# Recognition of a Comamonas acetyltransferase by a helical minibinder

A tryptophan, with the largest ring system a protein side chain can offer, lies on a strand of the [ribosomal protein bS18]-alanine N-acetyltransferase from Comamonas. The surface around it mixes nonpolar and charged side chains, and is the site considered here for an 88-residue minibinder.

Target sequence: MLNCQAPAQLLPMAAQWLPAVAAVDAAAQAHPWTQRQFADALTSGYHGAMLVRHGEVLGFFVAMQAVDEVHLLALSVAPQHQGLGHGRCLLHALHEWARQVAAHTLWLEVRSSNARARSLYEGAGFVAVGQRKDYYPVSPGVREAAVLMCKDLCKDLAGGTP

Starting binder: GLSIEQQILNMANRLFGRPSKKSKKFAKAMKDKLEELAEEYEGLPDEEFKKKVEKELNEYAKEKEEFEDEIDEFFMKRFIKRLVKLVR

The predicted pose of the binder on its target:
């Protein structure tokens, strides 16, 4: 159940919003993307979307399409707005966009230590299917695994879809 | 829609984790090789084309990973299958 106290709008991510997007990511993540990385994502043609209320970015995601897959690359909710269903709201929006582009599956990678994010993704129907060893930096000379998660979008396509 | 070049770059960035000079270089090498193989095997039936091109791309990709820790076979296999889908 989503807990949205007041309606927020889902808006496309655009260059004028990137300082706010980067600030949300920096506040929400131990290893945030920089503003330049968000800009590079947009110029690379990735799909970015934000939840906005009264000019404030509550949260966002960035995703890319690769053939019949969609990959979630970044998702954050501002700390003061966490625990209110916005993460699930963003994942629902991602799912709807993935269906609009005819993707068969959704994919993401998450730090093995990030239990909160993994719980959110599991609650949205993602399942863990593998790992990337020594993928994410932790400190100099130390890395941690990424958990690979997948959500199948084709379950509802009766009548001949493989 | 995204160009074939951009889709290959996206997939390579995912394979290496993040955009980087290494992933961009790999994406270009794999794009060039894919185009070469697609032309070479143009006349093959789809199933034979896929099997042959996937095999040769996998062999080629292993030559291009000399500065990485071993990339998980699962990720590389998916990357190569998606490359072949772009041309068939």
């Amino acid at each position: 159940m989503l807990n949205c106290q007041a309606p927020a709008q889902l808006l496309p991510m655009a260059a004028q919003w990137l300082p706010a997007v980067a600030a949300v990511d920096a506040a929400a993540q131990a290893h945030p993307w920089t503003q330049r990385q968000f800009a590079d994502a947009l110029t690379s043609g990735y799909h970015g979307a934000m939840l906005v209320r009264h000019g404030e970015v509550l949260g966002f995601f960035v995703a890319m399409q690769a053939v019949d897959e969609v990959h979630l690359l970044a998702l954050s909710v501002a700390p003061q707005h966490q625990g209110l269903g916005h993460g699930r709201c963003l994942l629902h929006a991602l799912h709807e966009w993935a269906r609009q582009v005819a993707a068969h599956t959704l994919w993401l990678e998450v730090r093995s230590s990030n239990a909160r994010a993994r719980s959110l993704y599991e609650g949205a129907g993602f399942v863990a299917v593998g790992q990337r060893k020594d993928y994410y930096p932790v400190s100099p000379g130390v890395r941690e695994a990424a958990v690979l998660m997948c959500k199948d979008l084709c379950k509802d396509l009766a009548g001949g879809t493989p | 829609g995204l160009s074939i070049e951009q889709q290959i770059l996206n997939m390579a960035n995912r394979l290496f984790g993040r955009p980087s000079k290494k992933s961009k270089k790999f994406a270009k090498a794999m794009k060039d090789k894919l185009e070469e193989l697609a032309e070479e095997y143009e006349g093959l039936p789809d199933e034979e084309f896929k099997k042959k091109v996937e095999k040769e791309l996998n062999e080629y990709a292993k030559e291009k990973e000399e500065f990485e820790d071993e990339i998980d076979e699962f990720f590389m296999k998916r990357f190569i299958k998606r490359l072949v889908k772009l041309v068939r």

Every structure described here, like every gain, loss or neutral result, is computed rather than measured. Each round makes one swap in the reference, meaning the best design so far, and is judged against it. The first reference is the starting binder, which cannot be placed reliably on the target.

## Positions along helices 1 and 5

Round 1 makes the swap Phe75Met in binder helix 5, and the design ranks about the same. Neither the aromatic ring nor the flexible thioether gives a dependable model of the complex, so there are no contacts to compare. Phe75 stays.

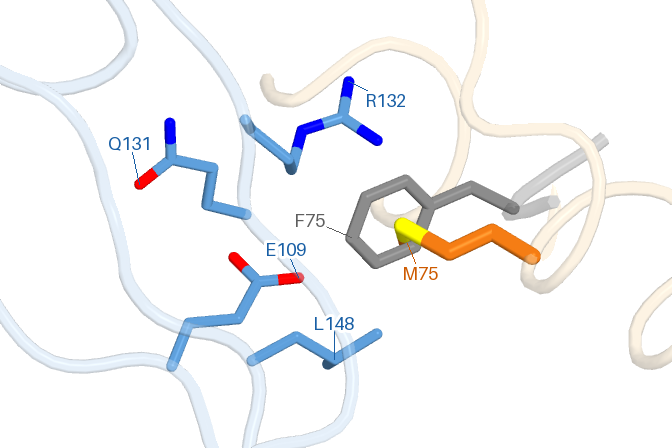
Phe75Met, with the old side chain in gray, the new one in orange, and target Glu109, Gln131, Arg132 and Leu148 in blue. Each close-up shows one of several predicted models, with close polar atoms joined by dashes; the text counts only contacts that most of the models share.

Round 2 tries Met11Arg in binder helix 1 and yields a poorer predicted binder. A charge replaces a nonpolar side chain, but the binder's placement is uncertain both before and after, and contacts cannot explain the result. Met11 is kept.

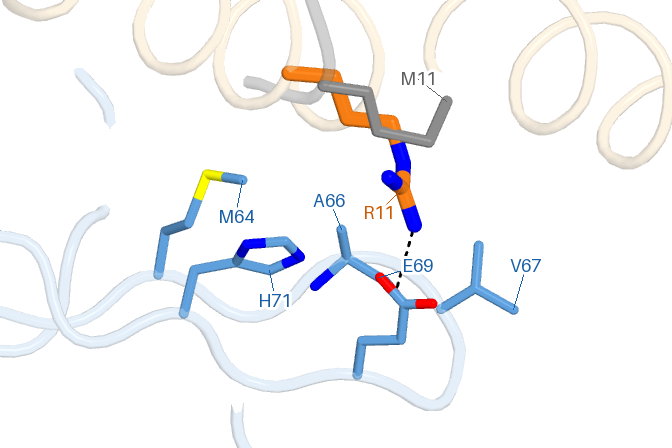
Met11Arg with target Met64, Ala66, Val67, Glu69 and His71.

In round 3, Phe75Tyr is expected to enhance affinity. The binder now takes a defined position, with Tyr75 hydrogen-bonded to target Glu109 and resting against both that residue and target Arg132. Tyrosine differs from phenylalanine only by a hydroxyl, a good donor to a carboxylate. Methionine also lacks such a donor, so the hydrogen bond is the likely source of the gain. This design becomes the reference.

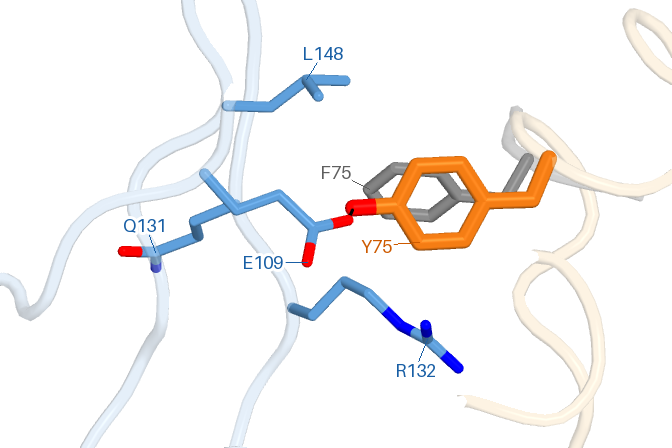
Phe75Tyr with target Glu109, Gln131, Arg132 and Leu148.

Round 4, Asn13Ile in helix 1, brings a large predicted loss. Asn13 only grazes target Tyr46, yet with isoleucine the complex is no longer well defined. So slight a contact does not account for so large an effect. The swap is dropped.

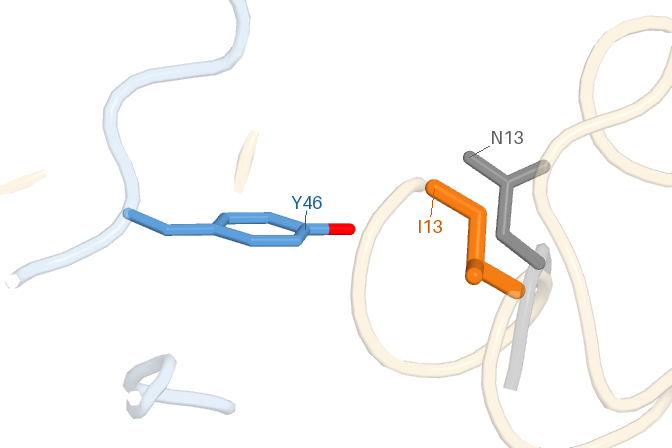
Asn13Ile beside target Tyr46.

Round 5 introduces Arg78Val in helix 5, which ranks far worse. Arg78 forms a salt bridge with target Glu69 and lies against the site's tryptophan, Trp107. Arginine suits this pairing because it carries a flat, charged group on a long hydrocarbon stem. Valine has neither the charge nor the reach, which may be why the binder loses its defined position. Arg78 stays.

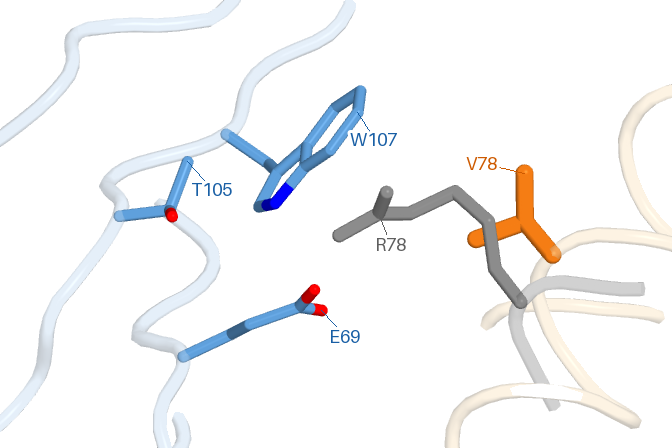
Arg78Val with target Glu69, Thr105 and Trp107.

## Around the target's Val67–Asp68 loop

Round 6, Gln7Ile in helix 1, brings a large predicted gain. Gln7 makes a hydrogen bond to the backbone of target Val67, whereas Ile7 has no persistent contact with the target. Binder Met11 also loses its packing against Val67. These changes do not explain the improvement; isoleucine might instead favor the binder's own packing or the way the helix sits. The new reference carries Gln7Ile/Phe75Tyr.

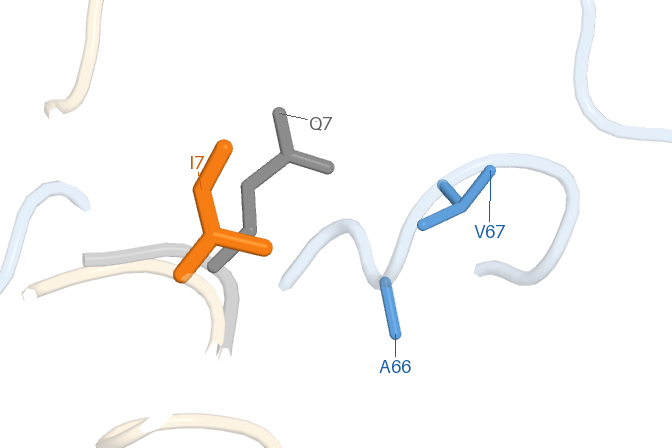
Gln7Ile near target Ala66 and Val67.

In round 7, Arg82Gln in helix 5 is predicted to be harmless, with no clear benefit. Arg82 rests on target Val67 and Glu69 and forms salt bridges with Asp68 and Glu69. Glutamine keeps the packing and trades the bridges for hydrogen bonds to target Asp68 and the Ala66 backbone. Elsewhere, binder Lys85 comes against target Asp68, while binder Phe74 leaves target Trp107. The new contacts appear to offset those lost, and the reference keeps Arg82.

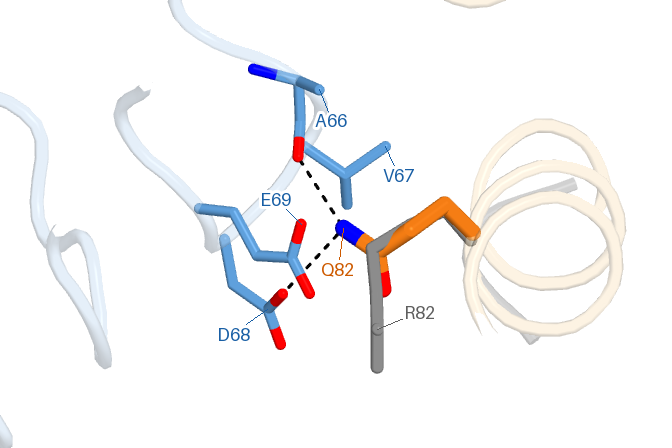
Arg82Gln with target Ala66, Val67, Asp68 and Glu69.

Round 8 tries Asn13Val, which is expected to reduce affinity sharply. In this reference Asn13 has no lasting contact with the target, but valine still leaves the binder's placement in doubt, so the interface offers no explanation. Valine and isoleucine are both nonpolar and branched at the beta carbon, and may disturb the binder's own structure at this spot. Asn13 is retained.

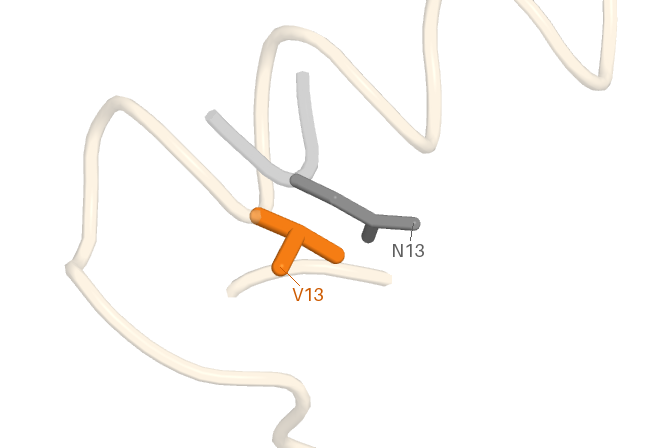
Asn13Val, with no target residue near enough to be drawn.

Round 9, Arg82His, gives a far poorer predicted binder and is set aside. Arginine's bridges to target Asp68 and Glu69 give way to a complex too uncertain to interpret. Histidine is mostly neutral, but so is the tolerated glutamine, so lost charge cannot be the whole reason. A rigid ring may be less able to fit its polar atoms to this loop.

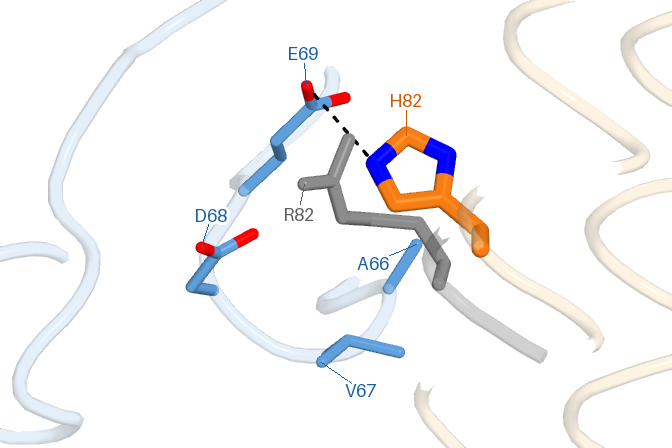
Arg82His alongside target Ala66, Val67, Asp68 and Glu69.

In round 10, Met11Ala is predicted to be very harmful. Met11 lies against target Ala66, on the strand just before the loop, and the alanine variant finds no reliable position. A partner as small as Ala66 probably requires the binder to supply the length that closes the gap. Met11 stays.

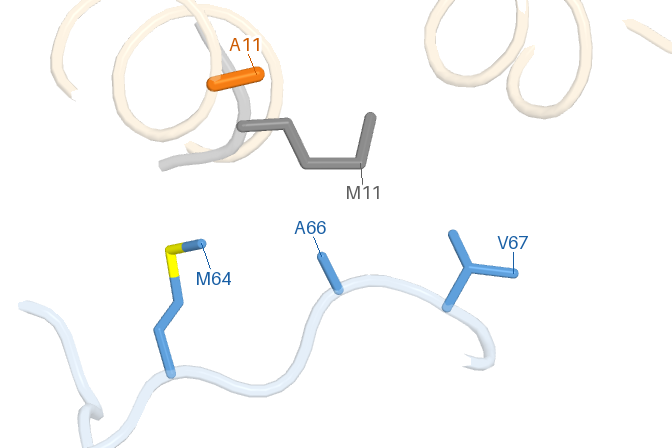
Met11Ala with target Met64, Ala66 and Val67.

## Target Glu69 and its neighbors

Round 11 makes the swap Arg78Thr, a large predicted loss that is not carried forward. In place of arginine's hold on target Glu69 and Trp107, there is no dependable arrangement. Threonine resembles valine in shape but has a hydroxyl, so polarity on a short side chain seems insufficient here.

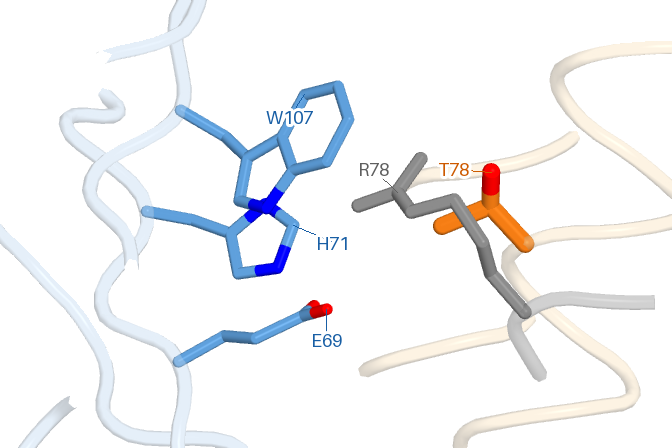
Arg78Thr with target Glu69, His71 and Trp107.

With Arg82Lys in round 12, the design ranks far worse. The complex remains defined: Lys82 touches target Ala66, Val67 and Glu69 and keeps the salt bridge to Glu69, but the link to Asp68 is gone. Arginine and glutamine both engage Asp68 through planar end groups that can donate hydrogen bonds. That interaction may matter more than positive charge as such, a reminder that a chemically conservative swap can still be costly. Arg82 remains.

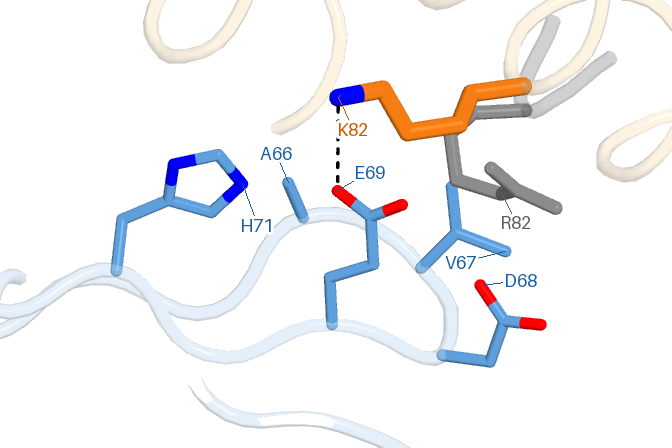
Arg82Lys with target Ala66, Val67, Asp68, Glu69 and His71.

## Across the strands, from Met64 to Trp107

Round 13, Asn10Phe in helix 1, is expected to reduce affinity. Asn10 hydrogen-bonds to the backbone of target Ser44 and nestles against Tyr46 and Met64. Phenylalanine cannot make that bond, and lies instead on target Met64, His71 and Leu73. Binder Leu2 gains contact with target Tyr46 and Met64, but binder Met11, Arg14 and Phe74 lose their packing against target Ala66, Leu73 and Trp107, respectively. The bulky ring seems to cost a polar anchor and shift the wider interface. Asn10 is kept.

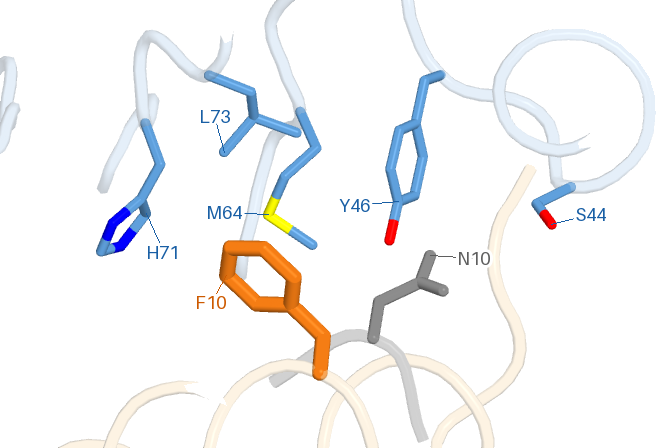
Asn10Phe with target Ser44, Tyr46, Met64, His71 and Leu73.

Round 14 tries Arg78Leu, which is predicted to be very harmful and is discarded. The binder again has no trustworthy placement once the arginine spanning target Glu69 and Trp107 is removed. Leucine suits helices well, so the beta branching of valine and threonine is unlikely to be the sole cause of their losses.

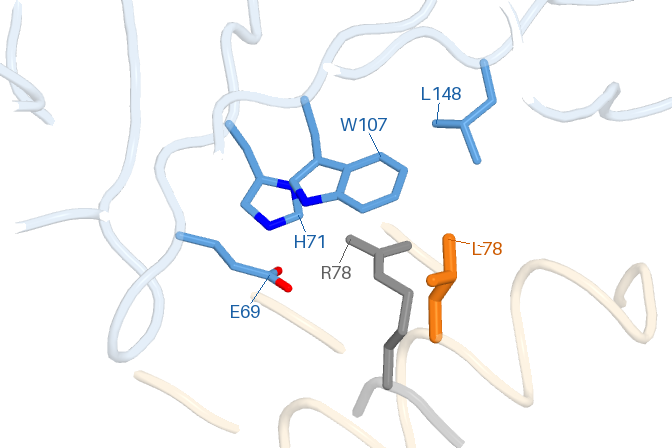
Arg78Leu with target Glu69, His71, Trp107 and Leu148.

In round 15, Arg78Met gives a far poorer predicted binder. Methionine is long and flexible and could in principle lie on target Trp107, yet no defined complex emerges. None of the replacements at this position can form the salt bridge to target Glu69, which points to that bridge as a likely requirement. The reference is unchanged.

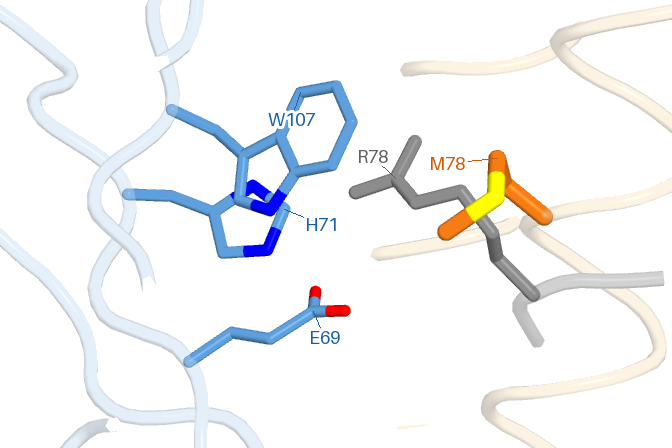
Arg78Met near target Glu69, His71 and Trp107.

Round 16, Met11Val, ranks far worse. Where methionine reaches target Ala66, valine leaves the binder's position unresolved. Taken with the alanine result, this suggests that a nonpolar side chain needs length here, while the loss with arginine in the starting binder hints that length alone is not enough. Met11 is retained.

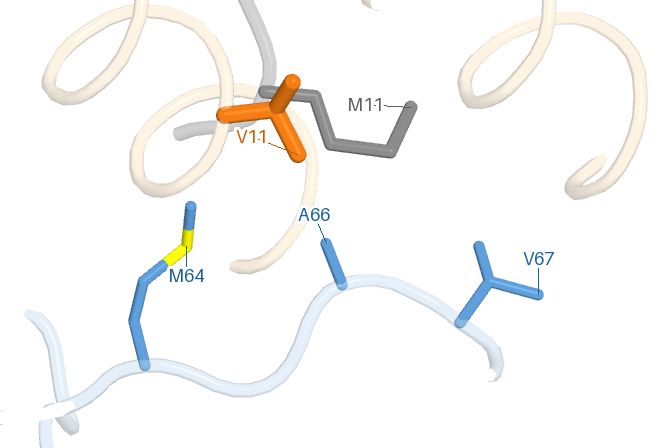
Met11Val near target Met64, Ala66 and Val67.

## The target's Met64, His71 and Leu73 patch

Round 17 makes the swap Arg14Ile in helix 1, and the predicted loss is large. Arg14 stretches over target Met64 and Leu73 and forms a salt bridge with Glu109; with isoleucine, the binder cannot be placed with confidence. A branched hydrocarbon may fit poorly where nonpolar and polar target residues meet. The swap is rejected.

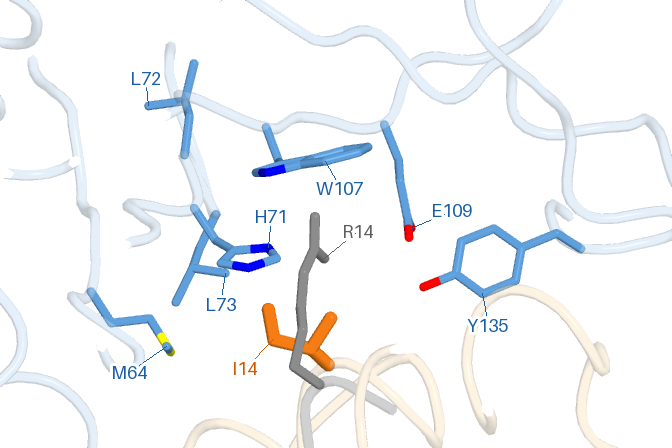
Arg14Ile with target residues including Met64, His71, Leu73 and Glu109.

In round 18, Arg14His is predicted to be helpful. His14 keeps the contact with target Met64 and settles against His71, giving up Leu73 and the salt bridge to Glu109. That bridge therefore appears dispensable, and its absence alone would not explain the isoleucine result. A compact, flat, polar ring may simply fit this patch better than either of the other side chains. The swap is adopted.

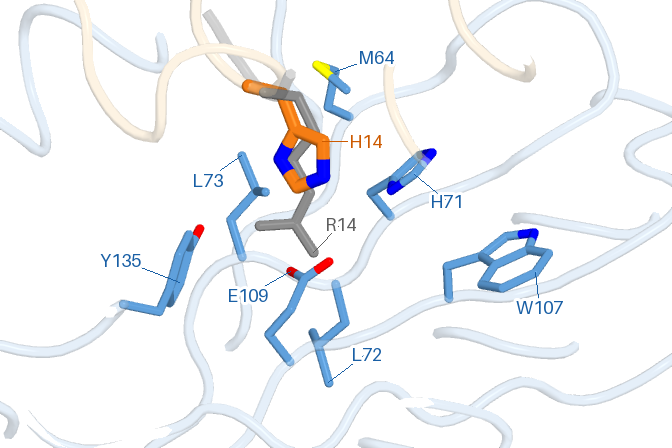
Arg14His with target residues including Met64, His71, Leu73 and Glu109.

## The interface as a whole

The best design is Gln7Ile/Arg14His/Phe75Tyr. It ranks far better than the starting binder, and its interface is predicted with confidence.

Final binder: GLSIEQIILNMANHLFGRPSKKSKKFAKAMKDKLEELAEEYEGLPDEEFKKKVEKELNEYAKEKEEFEDEIDEFYMKRFIKRLVKLVR

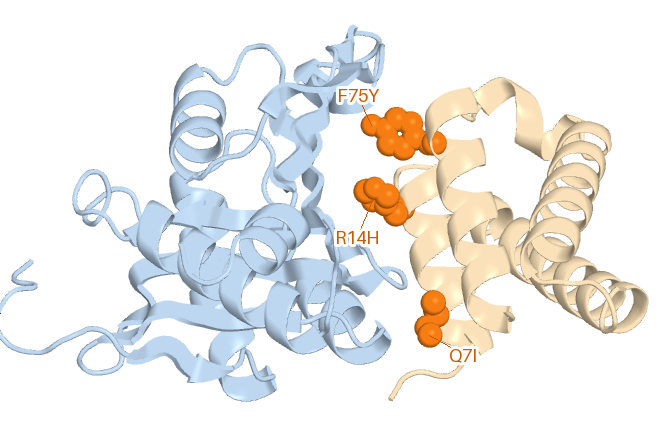
The final complex, with the target in pale blue, the binder in pale orange, and the side chains introduced by Gln7Ile/Arg14His/Phe75Tyr as orange spheres.

The predictions favor a binder that meets this target with helices 1 and 5. Near the amino terminus, binder Leu2 and Gln6 touch target Gly45 and Ser44, and the backbone of binder Leu15 hydrogen-bonds to target Arg132. Helix 1 fares best with a small amide at position 10 for the target's Ser44 backbone, a long nonpolar side chain at 11 for Ala66, and histidine at 14 for Met64 and His71. Binder Ile7 and Asn13 are also favored, although direct contacts explain neither preference.

On helix 5, the preferred residues are tyrosine at 75, to hydrogen-bond with target Glu109, and arginine at 78, to pair with target Glu69 while covering Trp107. Position 82 does best with a side chain that engages target Asp68, either arginine or glutamine. Around these, binder Phe74 rests on target Trp107 and Leu148, binder Lys85 and Leu86 lie against target Val67, and Lys85 also pairs with Asp68.

The predictions argue against uncharged replacements for Arg78, lysine or histidine at 82, short or charged side chains at 11, a bulky ring at 10, and beta-branched hydrocarbons at 13 or 14. At the contact positions, they favor well-placed polar groups and side chains of suitable reach and shape over added hydrophobicity.